# Side chains at the interface of a minibinder and a Cellulomonas gelida protein

The target was a DUF6924 domain-containing protein from Cellulomonas gelida, possibly a single domain of it: MSGRGGDGGCARRGPLVTGCAGSADPQSSQNRTAPTGGHSRPLRLPESDGMSTLLVRTDYSDDSAWQAAVDAVTAVHDSADDESFGALMQVVEAPELDGLTPEDLALLPRAGYLSLLAVADARTMIDHTIVFVDLSEHNEQVGRTFRAVPREVEPITVNLALANMDFFDFADAADPDGVFRGFAAPEPEA

The starting design was a 66-residue minibinder: MSKSQYKKAMLRALLRSNEKNPIPSRIKPYYDDEGFVILEYDEDAESMTDEQKELVDEIFEEANSQ

The two are predicted to dock like this:
Amino acid sequence: MSGRGGDGGCARRGPLVTGCAGSADPQSSQNRTAPTGGHSRPLRLPESDGMSTLLVRTDYSDDSAWQAAVDAVTAVHDSADDESFGALMQVVEAPELDGLTPEDLALLPRAGYLSLLAVADARTMIDHTIVFVDLSEHNEQVGRTFRAVPREVEPITVNLALANMDFFDFADAADPDGVFRGFAAPEPEA
Amino acid sequence: MSKSQYKKAMLRALLRSNEKNPIPSRIKPYYDDEGFVILEYDEDAESMTDEQKELVDEIFEEANSQ
């Protein structure tokens, strides 16, 4: 009965733990959730566990590059705090996802509600930037995208999961090349 | 990663967001002089779902329960 202990469990990875959150204890070096799509079944995006953001792999040309990208995204960036953990991602891999675009992914059936996707594509394998796809029914441009550097993935996912900010806040602040590298300070200080 | 760890990390990300972002945010946590987390919502918080508010409440309670 996987998922049975959704409310129990403590300490899995990361630093300090106080409290008993349900932690699955699957081993695996990444949180892999394959869509049910083998060869003969319809491909669909899995349900989120409510805390993780789906990270969908769409380039299958180089597993080492893929692993390096996942490591970059989930690493602890910029912080010496014991309680930082990097982005919490739910990896989604299946052969049928190879080469799909964000638009293709936005049209896939979903096992549950999703307001956001993160996508690792061919460019991700080179520069580790991640595509975010807006799936929120509240936004006028469902399927809008922007790309982000790995160190920004955690704050993006947290702010969007809590609705502290909106998808367009990040998308509009991306650099002219379409990559969000953080919010710019308004001006240099003397 | 436990739920408690994740909630604490979310709180820290909110605090960093409020200090660094030039744009308004809906959730304004801060620590008072006694170390309790105080949570203030902006007027835009009505757009949040009940599930989102519940998660924020859990983060707030976790931070204050020590």

The site centered on a helical stretch of the target carrying V158, N159 and L162, followed by a loop running from A163 to D166. Nearby target loops offered M51, F85, L88 and several acidic residues. The binder laid helix 1 across this surface, ran the following loop past target N164, and brought helix 2 against target L162.

All structures and binding outcomes here were computed, and none was measured. A script chose the changes, and each mutant was compared with the parent sequence, meaning the best design up to that point. Changed residues always belong to the binder.

## Helix 1 and the loop that follows

L14->E: predicted binding deteriorated sharply versus the parent sequence. L14, in helix 1, had rested against target L162 and N164, whereas the mutant could not be placed on the target with confidence. Pressing a charged carboxylate against a leucine probably cost both hydrophobic contact and favorable hydration.

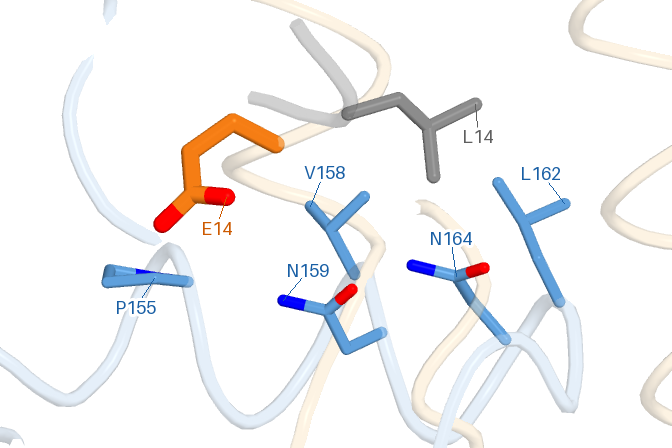
L14->E laid onto the parent's pose near target V158, L162 and N164, with the old side chain gray, the new one orange and target residues blue. The close-ups each come from a single predicted structure, whose polar contacts are dashed; the discussion ignores those that don't recur across predictions.

In the presence of S25->A, modelled binding appeared greatly diminished. This loop serine had only grazed target N164 and M165, yet the alanine mutant had no reliable pose. The hydroxyl may have helped shape the loop, but such faint contacts did not explain so large a loss.

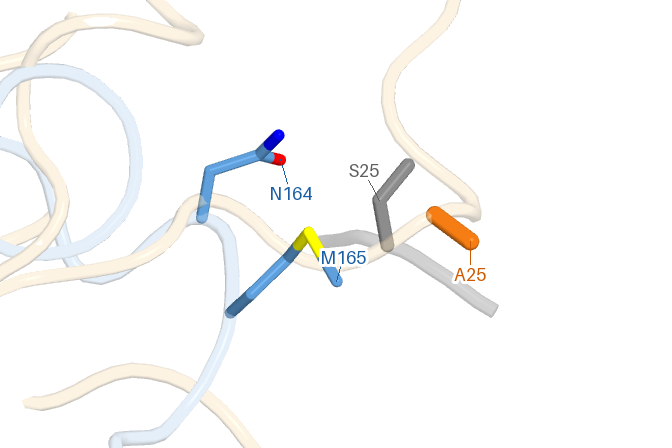
S25->A laid onto the parent's pose beside target N164 and M165.

N18->D seemed to diminish predicted affinity severely. N18, in helix 1, had brushed target N164, and with aspartate there the binding mode became uncertain. The two side chains are similar in size, so the likelier cause was the loss of a hydrogen bond donor or the arrival of negative charge near target D166.

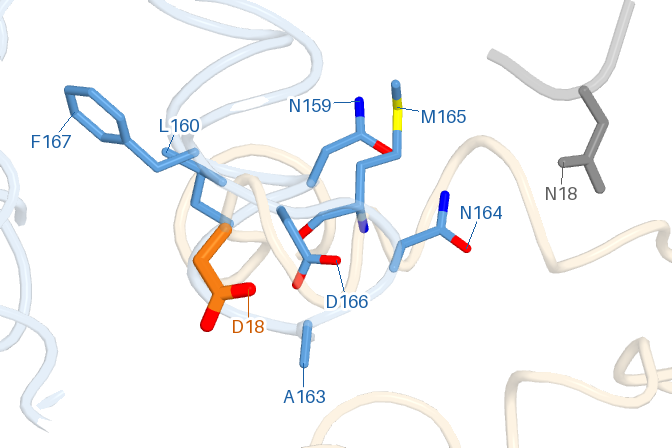
N18->D laid onto the parent's pose near target N159, N164 and D166.

Next came S17->T, and predicted binding improved. Threonine kept the hydrogen bond that this helix 1 serine had made to target N159, while the binder shifted its pose. The added methyl group may have given a snugger fit without sacrificing the hydroxyl. This mutant became the parent sequence.

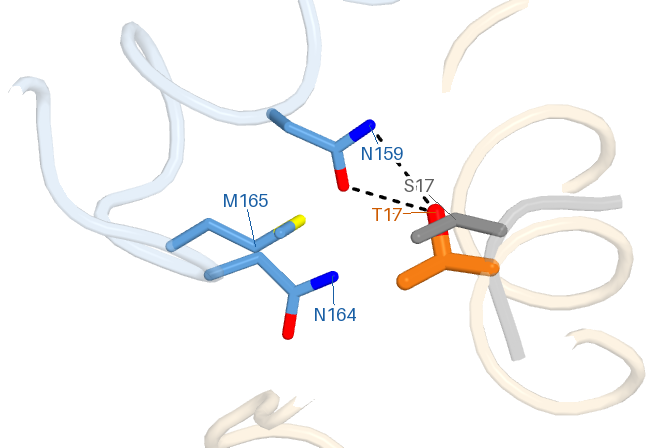
S17->T with target N159, N164 and M165.

A13->V: computed binding fell far below that of the parent sequence. The helix 1 alanine had sat against target V158, and no dependable pose emerged for the valine mutant. That left no new contacts to inspect and no clear explanation for the loss.

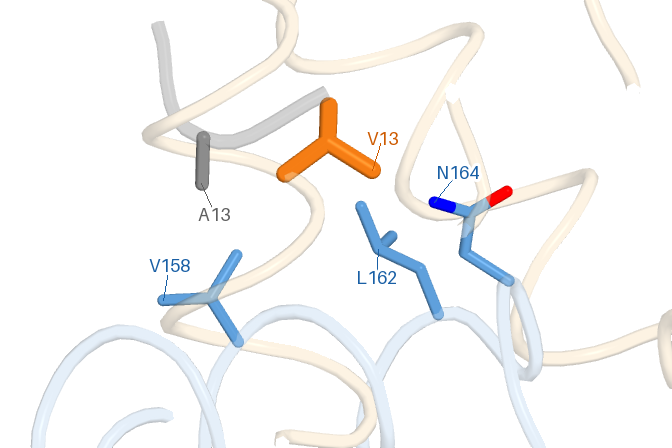
A13->V laid onto the parent's pose near target V158, L162 and N164.

With N21->Q, predicted binding appeared diminished. In this parent, the loop asparagine had no consistent contact with the target, and the longer glutamine only just reached target F183. Elsewhere, binder Y6 lost its hydrogen bond to the backbone of target M51. That may have mattered, though the link between the two positions was unclear.

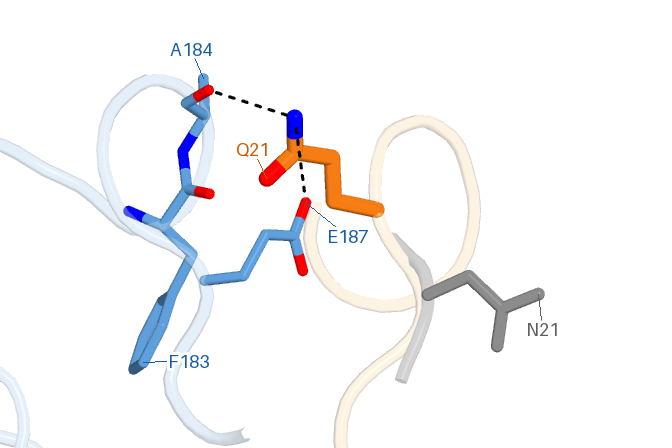
N21->Q near target F183, A184 and E187.

R12->Q/L14->N seemed to weaken modelled affinity drastically. In helix 1, R12 had formed a salt bridge with target D81, and L14 had leaned on target L162 and N164. The double mutant found no convincing pose. It gave up both a positive charge and a hydrophobic side chain, so neither change could be blamed alone.

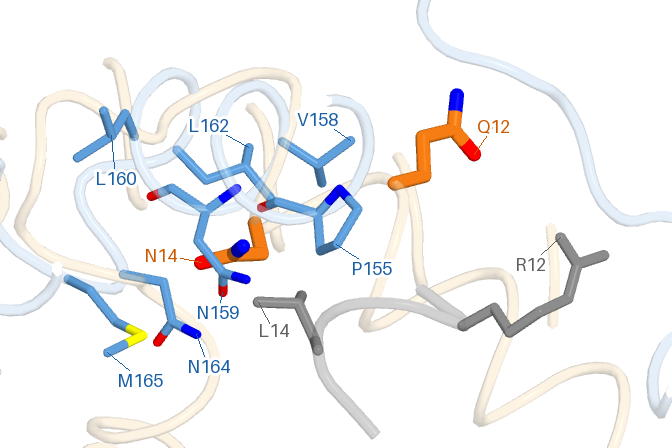
R12->Q/L14->N laid onto the parent's pose near target V158, N159, L162 and N164.

## Helix 2 and the loop leading into it

For F60->Q, the prediction was better binding. Neither side chain at this helix 2 position made lasting contact with the target, but binder Q52 gained a hydrogen bond to the backbone of target A161. The benefit was presumably indirect, perhaps a small adjustment in how the helix sat. The change was carried forward alongside T17.

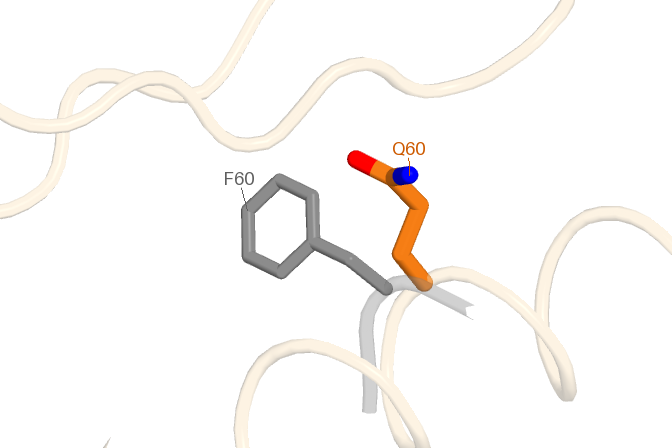
F60->Q, with no target residue close enough to be drawn.

M48->Q: predicted binding deteriorated versus the parent sequence. The loop methionine had lightly touched target L162 and A163, while glutamine hydrogen bonded to the backbone of L162 and settled against A163. Binder R16 gained a salt bridge with target E154, and binder V56 reached L162.

However, binder Q52 lost both its bond to target A161 and its contact with L162, and binder R12 slipped off target S84. The new contacts apparently did not pay for those they displaced.

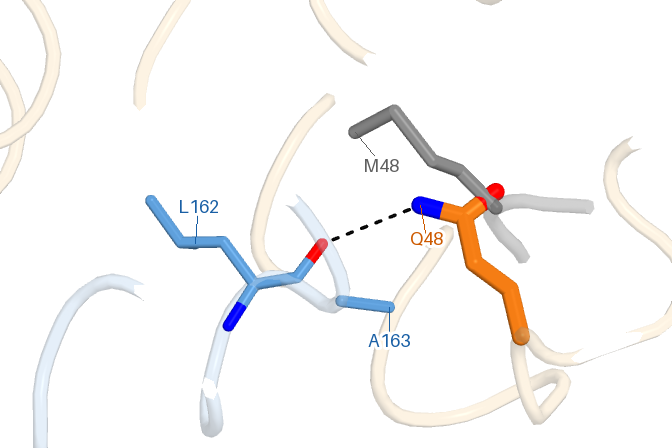
M48->Q beside target L162 and A163.

In the presence of I59->Y, modelled binding appeared much weaker. Like the isoleucine, tyrosine touched target L162 from helix 2, but the pose shifted. Binder V56 gained contact with L162, binder Q52 traded target A161 and L162 for A163, and binder R12 left target S84. The bulky ring probably could not fit without moving the helix.

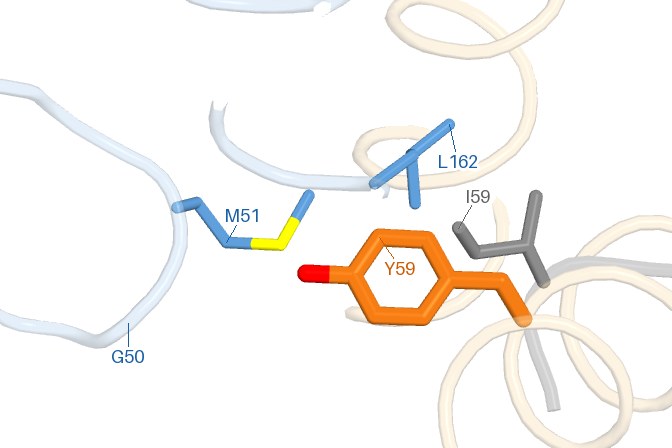
I59->Y near target G50, M51 and L162, with the old binder laid onto the new pose.

I59->R seemed to reduce predicted affinity steeply as well. Arginine kept contact with target L162 and reached target G50, hydrogen bonding to its backbone. Binder R12, R16 and T49 made new contacts with target S84, E154 and H138, respectively. Yet binder Q52 and L55 both came away from L162, and Q52 lost its bond to target A161. Together with the tyrosine result, this suggested that position 59 needed a compact hydrophobic side chain that let its neighbors close around L162.

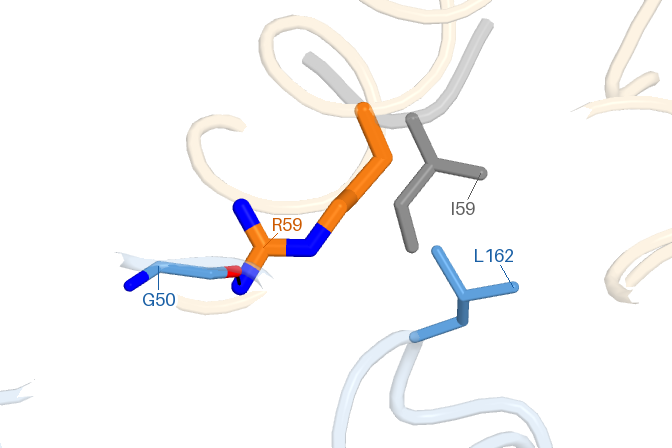
I59->R near target G50 and L162, with the old binder laid onto the new pose.

## The loop along target N164

Next came R26->E, and predicted binding worsened greatly. The side chain of this loop arginine had formed a salt bridge with target D166. R26 had also hydrogen bonded to the backbone of target A163 and lain against target N164, gripping it through main-chain hydrogen bonds. The glutamate mutant had no trustworthy pose, plausibly because charge reversal turned attraction to D166 into repulsion.

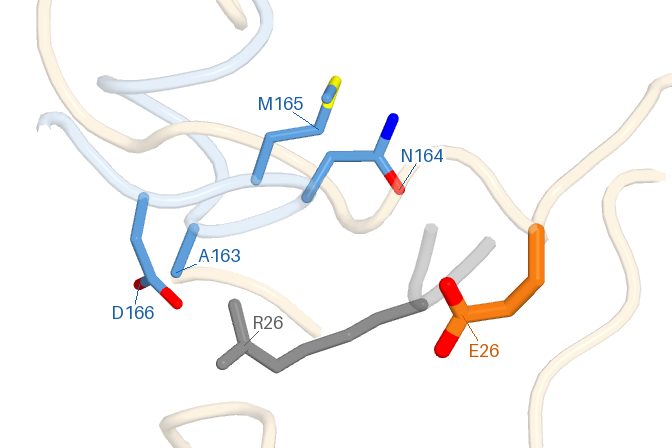
R26->E laid onto the parent's pose near target A163, N164 and D166.

R26->A: computed binding declined versus the parent sequence. Alanine preserved the main-chain hydrogen bonds and the contact with target N164, but lost the bond to target A163 and the salt bridge to target D166. The loss was milder than with glutamate, which suggested that the backbone could anchor the loop by itself, with a positive charge helping and a negative one hurting.

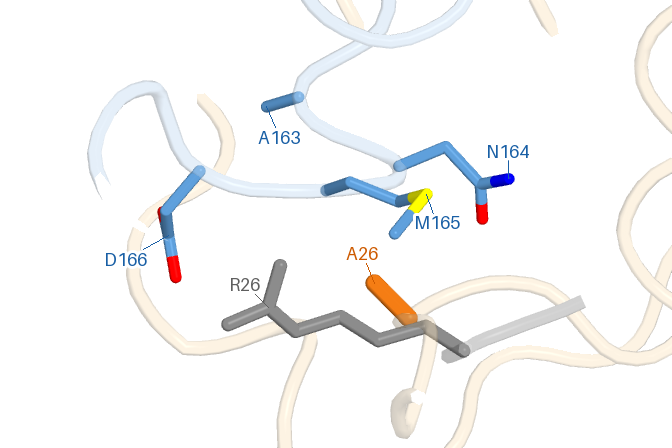
R26->A with target A163, N164 and D166.

## Helix 1 and the binder's loops

With A13->V, now made in the parent carrying Q60, predicted binding appeared enhanced. Alanine had touched target P155 and V158, and valine kept both while extending to target E154. Binder Q52 also picked up target A163. The mutant became the parent sequence.

The same change had fared very badly before, and the two parents differed only at position 60. Valine may have filled the space well only when the rest of the binder sat suitably, although the contacts did not show how that dependence arose.

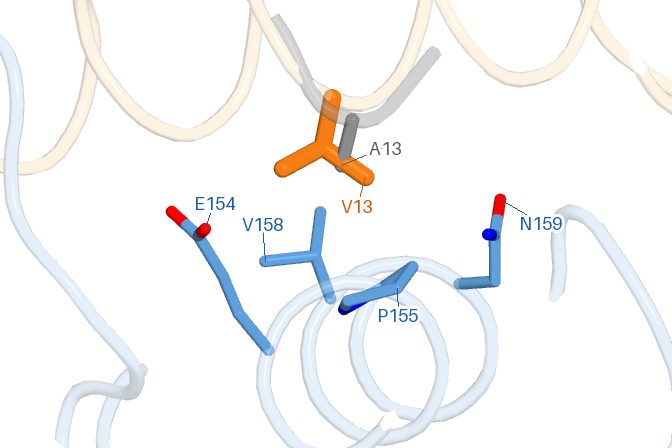
A13->V with target E154, P155, V158 and N159.

M48->Q, made in this new parent, seemed to diminish predicted affinity. Glutamine again replaced light contacts with target L162 and A163 by a hydrogen bond to the L162 backbone. Binder R12 gained a bond to the backbone of target E83 and binder V56 reached L162, but binder Q52 lost target A163. In both backgrounds, glutamine here came at some expense to Q52, hinting that they competed for the same edge of the site.

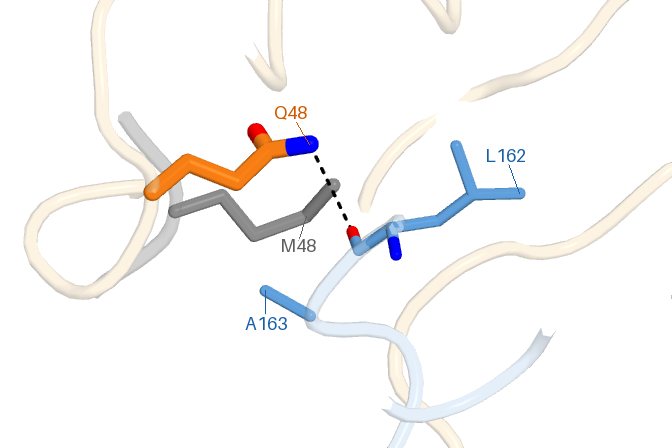
M48->Q in the V13 background, beside target L162 and A163.

For Y6->K/N21->Q, the prediction was improved binding. In helix 1, lysine kept the tyrosine's contacts with target M51 and L88, and added a salt bridge to target D49 and a hydrogen bond to target S52. In the loop, N21 had by now been resting on target F183, while Q21 made no regular contact. Binder M48 and V56 also settled against target A163 and L162, respectively.

Lysine's hydrocarbon stem and charged tip plausibly suited this mixed patch, and N21->Q alone had been unfavorable in an earlier parent. Still, Y6->K was never tested alone, so the gain belonged to the pair. Both changes were kept.

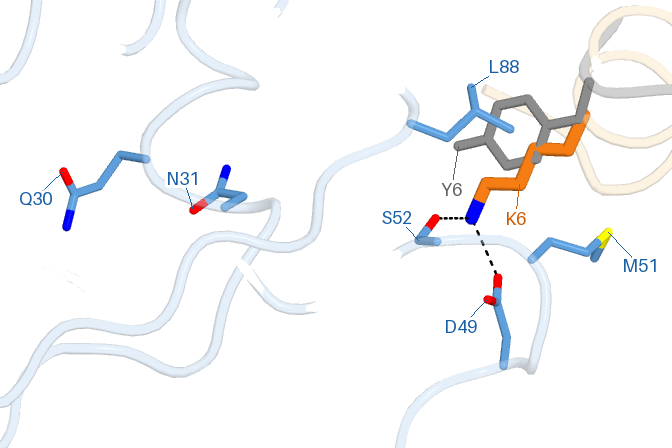
Y6->K with target D49, M51, S52 and L88.

R12->P/L14->I: modelled binding deteriorated sharply versus the parent sequence. R12 had hydrogen bonded to target S84, L14 had lain against target L162 and N164, and the mutant could not be positioned reliably. Proline tends to disrupt a helix, and isoleucine branches closer to the backbone than leucine does. Either or both could have been responsible.

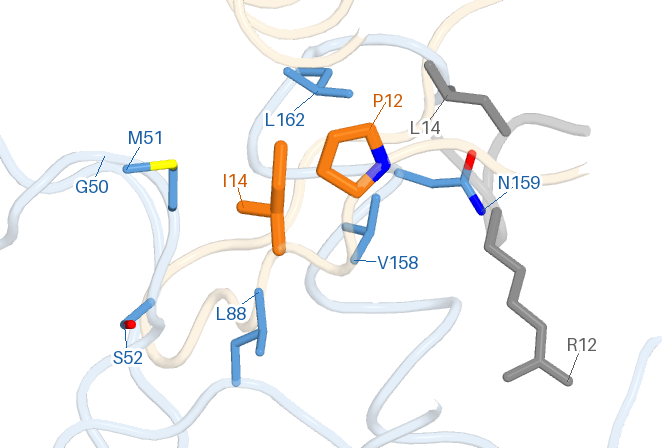
R12->P/L14->I laid onto the parent's pose near target M51, V158, N159 and L162.

In the presence of D42->S, predicted binding appeared essentially unaffected. Neither residue at this loop position engaged the target consistently, which probably explained the tolerance. Binder Q5 gained contact with target F85, while binder V56 lost target L162. The parent sequence was retained.

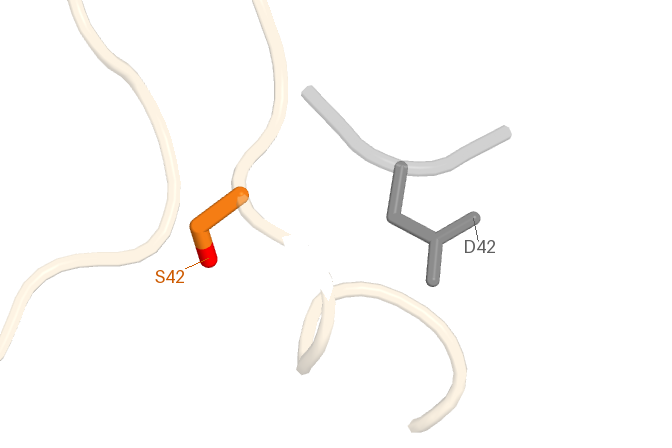
D42->S with the old binder laid onto the new pose and no target residue close enough to be drawn.

## The whole interface

The best design combined Y6->K/A13->V/S17->T/N21->Q/F60->Q. It was predicted to bind far better than the starting design, with a confidently modelled interface.

Its sequence was: MSKSQKKKAMLRVLLRTNEKQPIPSRIKPYYDDEGFVILEYDEDAESMTDEQKELVDEIQEEANSQ

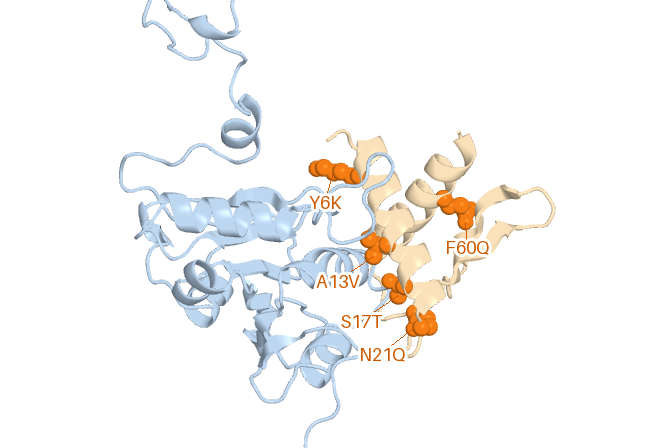
The final complex, with the target pale blue, the binder pale orange and side chains that differ from the start shown as orange spheres.

The predictions favored a close hydrophobic fit around target L162, supplied by binder M10, L14, L55, V56 and I59, with Q52 bonding to the backbone of target A161. Leucine at 14 and isoleucine at 59 were preferred over every replacement tried. Along helix 1, they favored threonine at 17 for target N159, and valine at 13 against target P155 and V158, though only with Q60 present.

The other anchor was target N164, held by the backbone of binder R26 and I27. Positive side chains suited the acidic rim, with binder R26 facing target D166, R16 facing D78, and K6, introduced together with Q21, facing D49.

The predictions argued against negative charge at binder positions 14, 18 and 26, large side chains at 59, alanine at 25 and glutamine at 48. Both double changes at 12 and 14 also fared badly. Above all, they disfavored new hydrogen bonds that came at the cost of the existing fit around target A161, L162 and A163.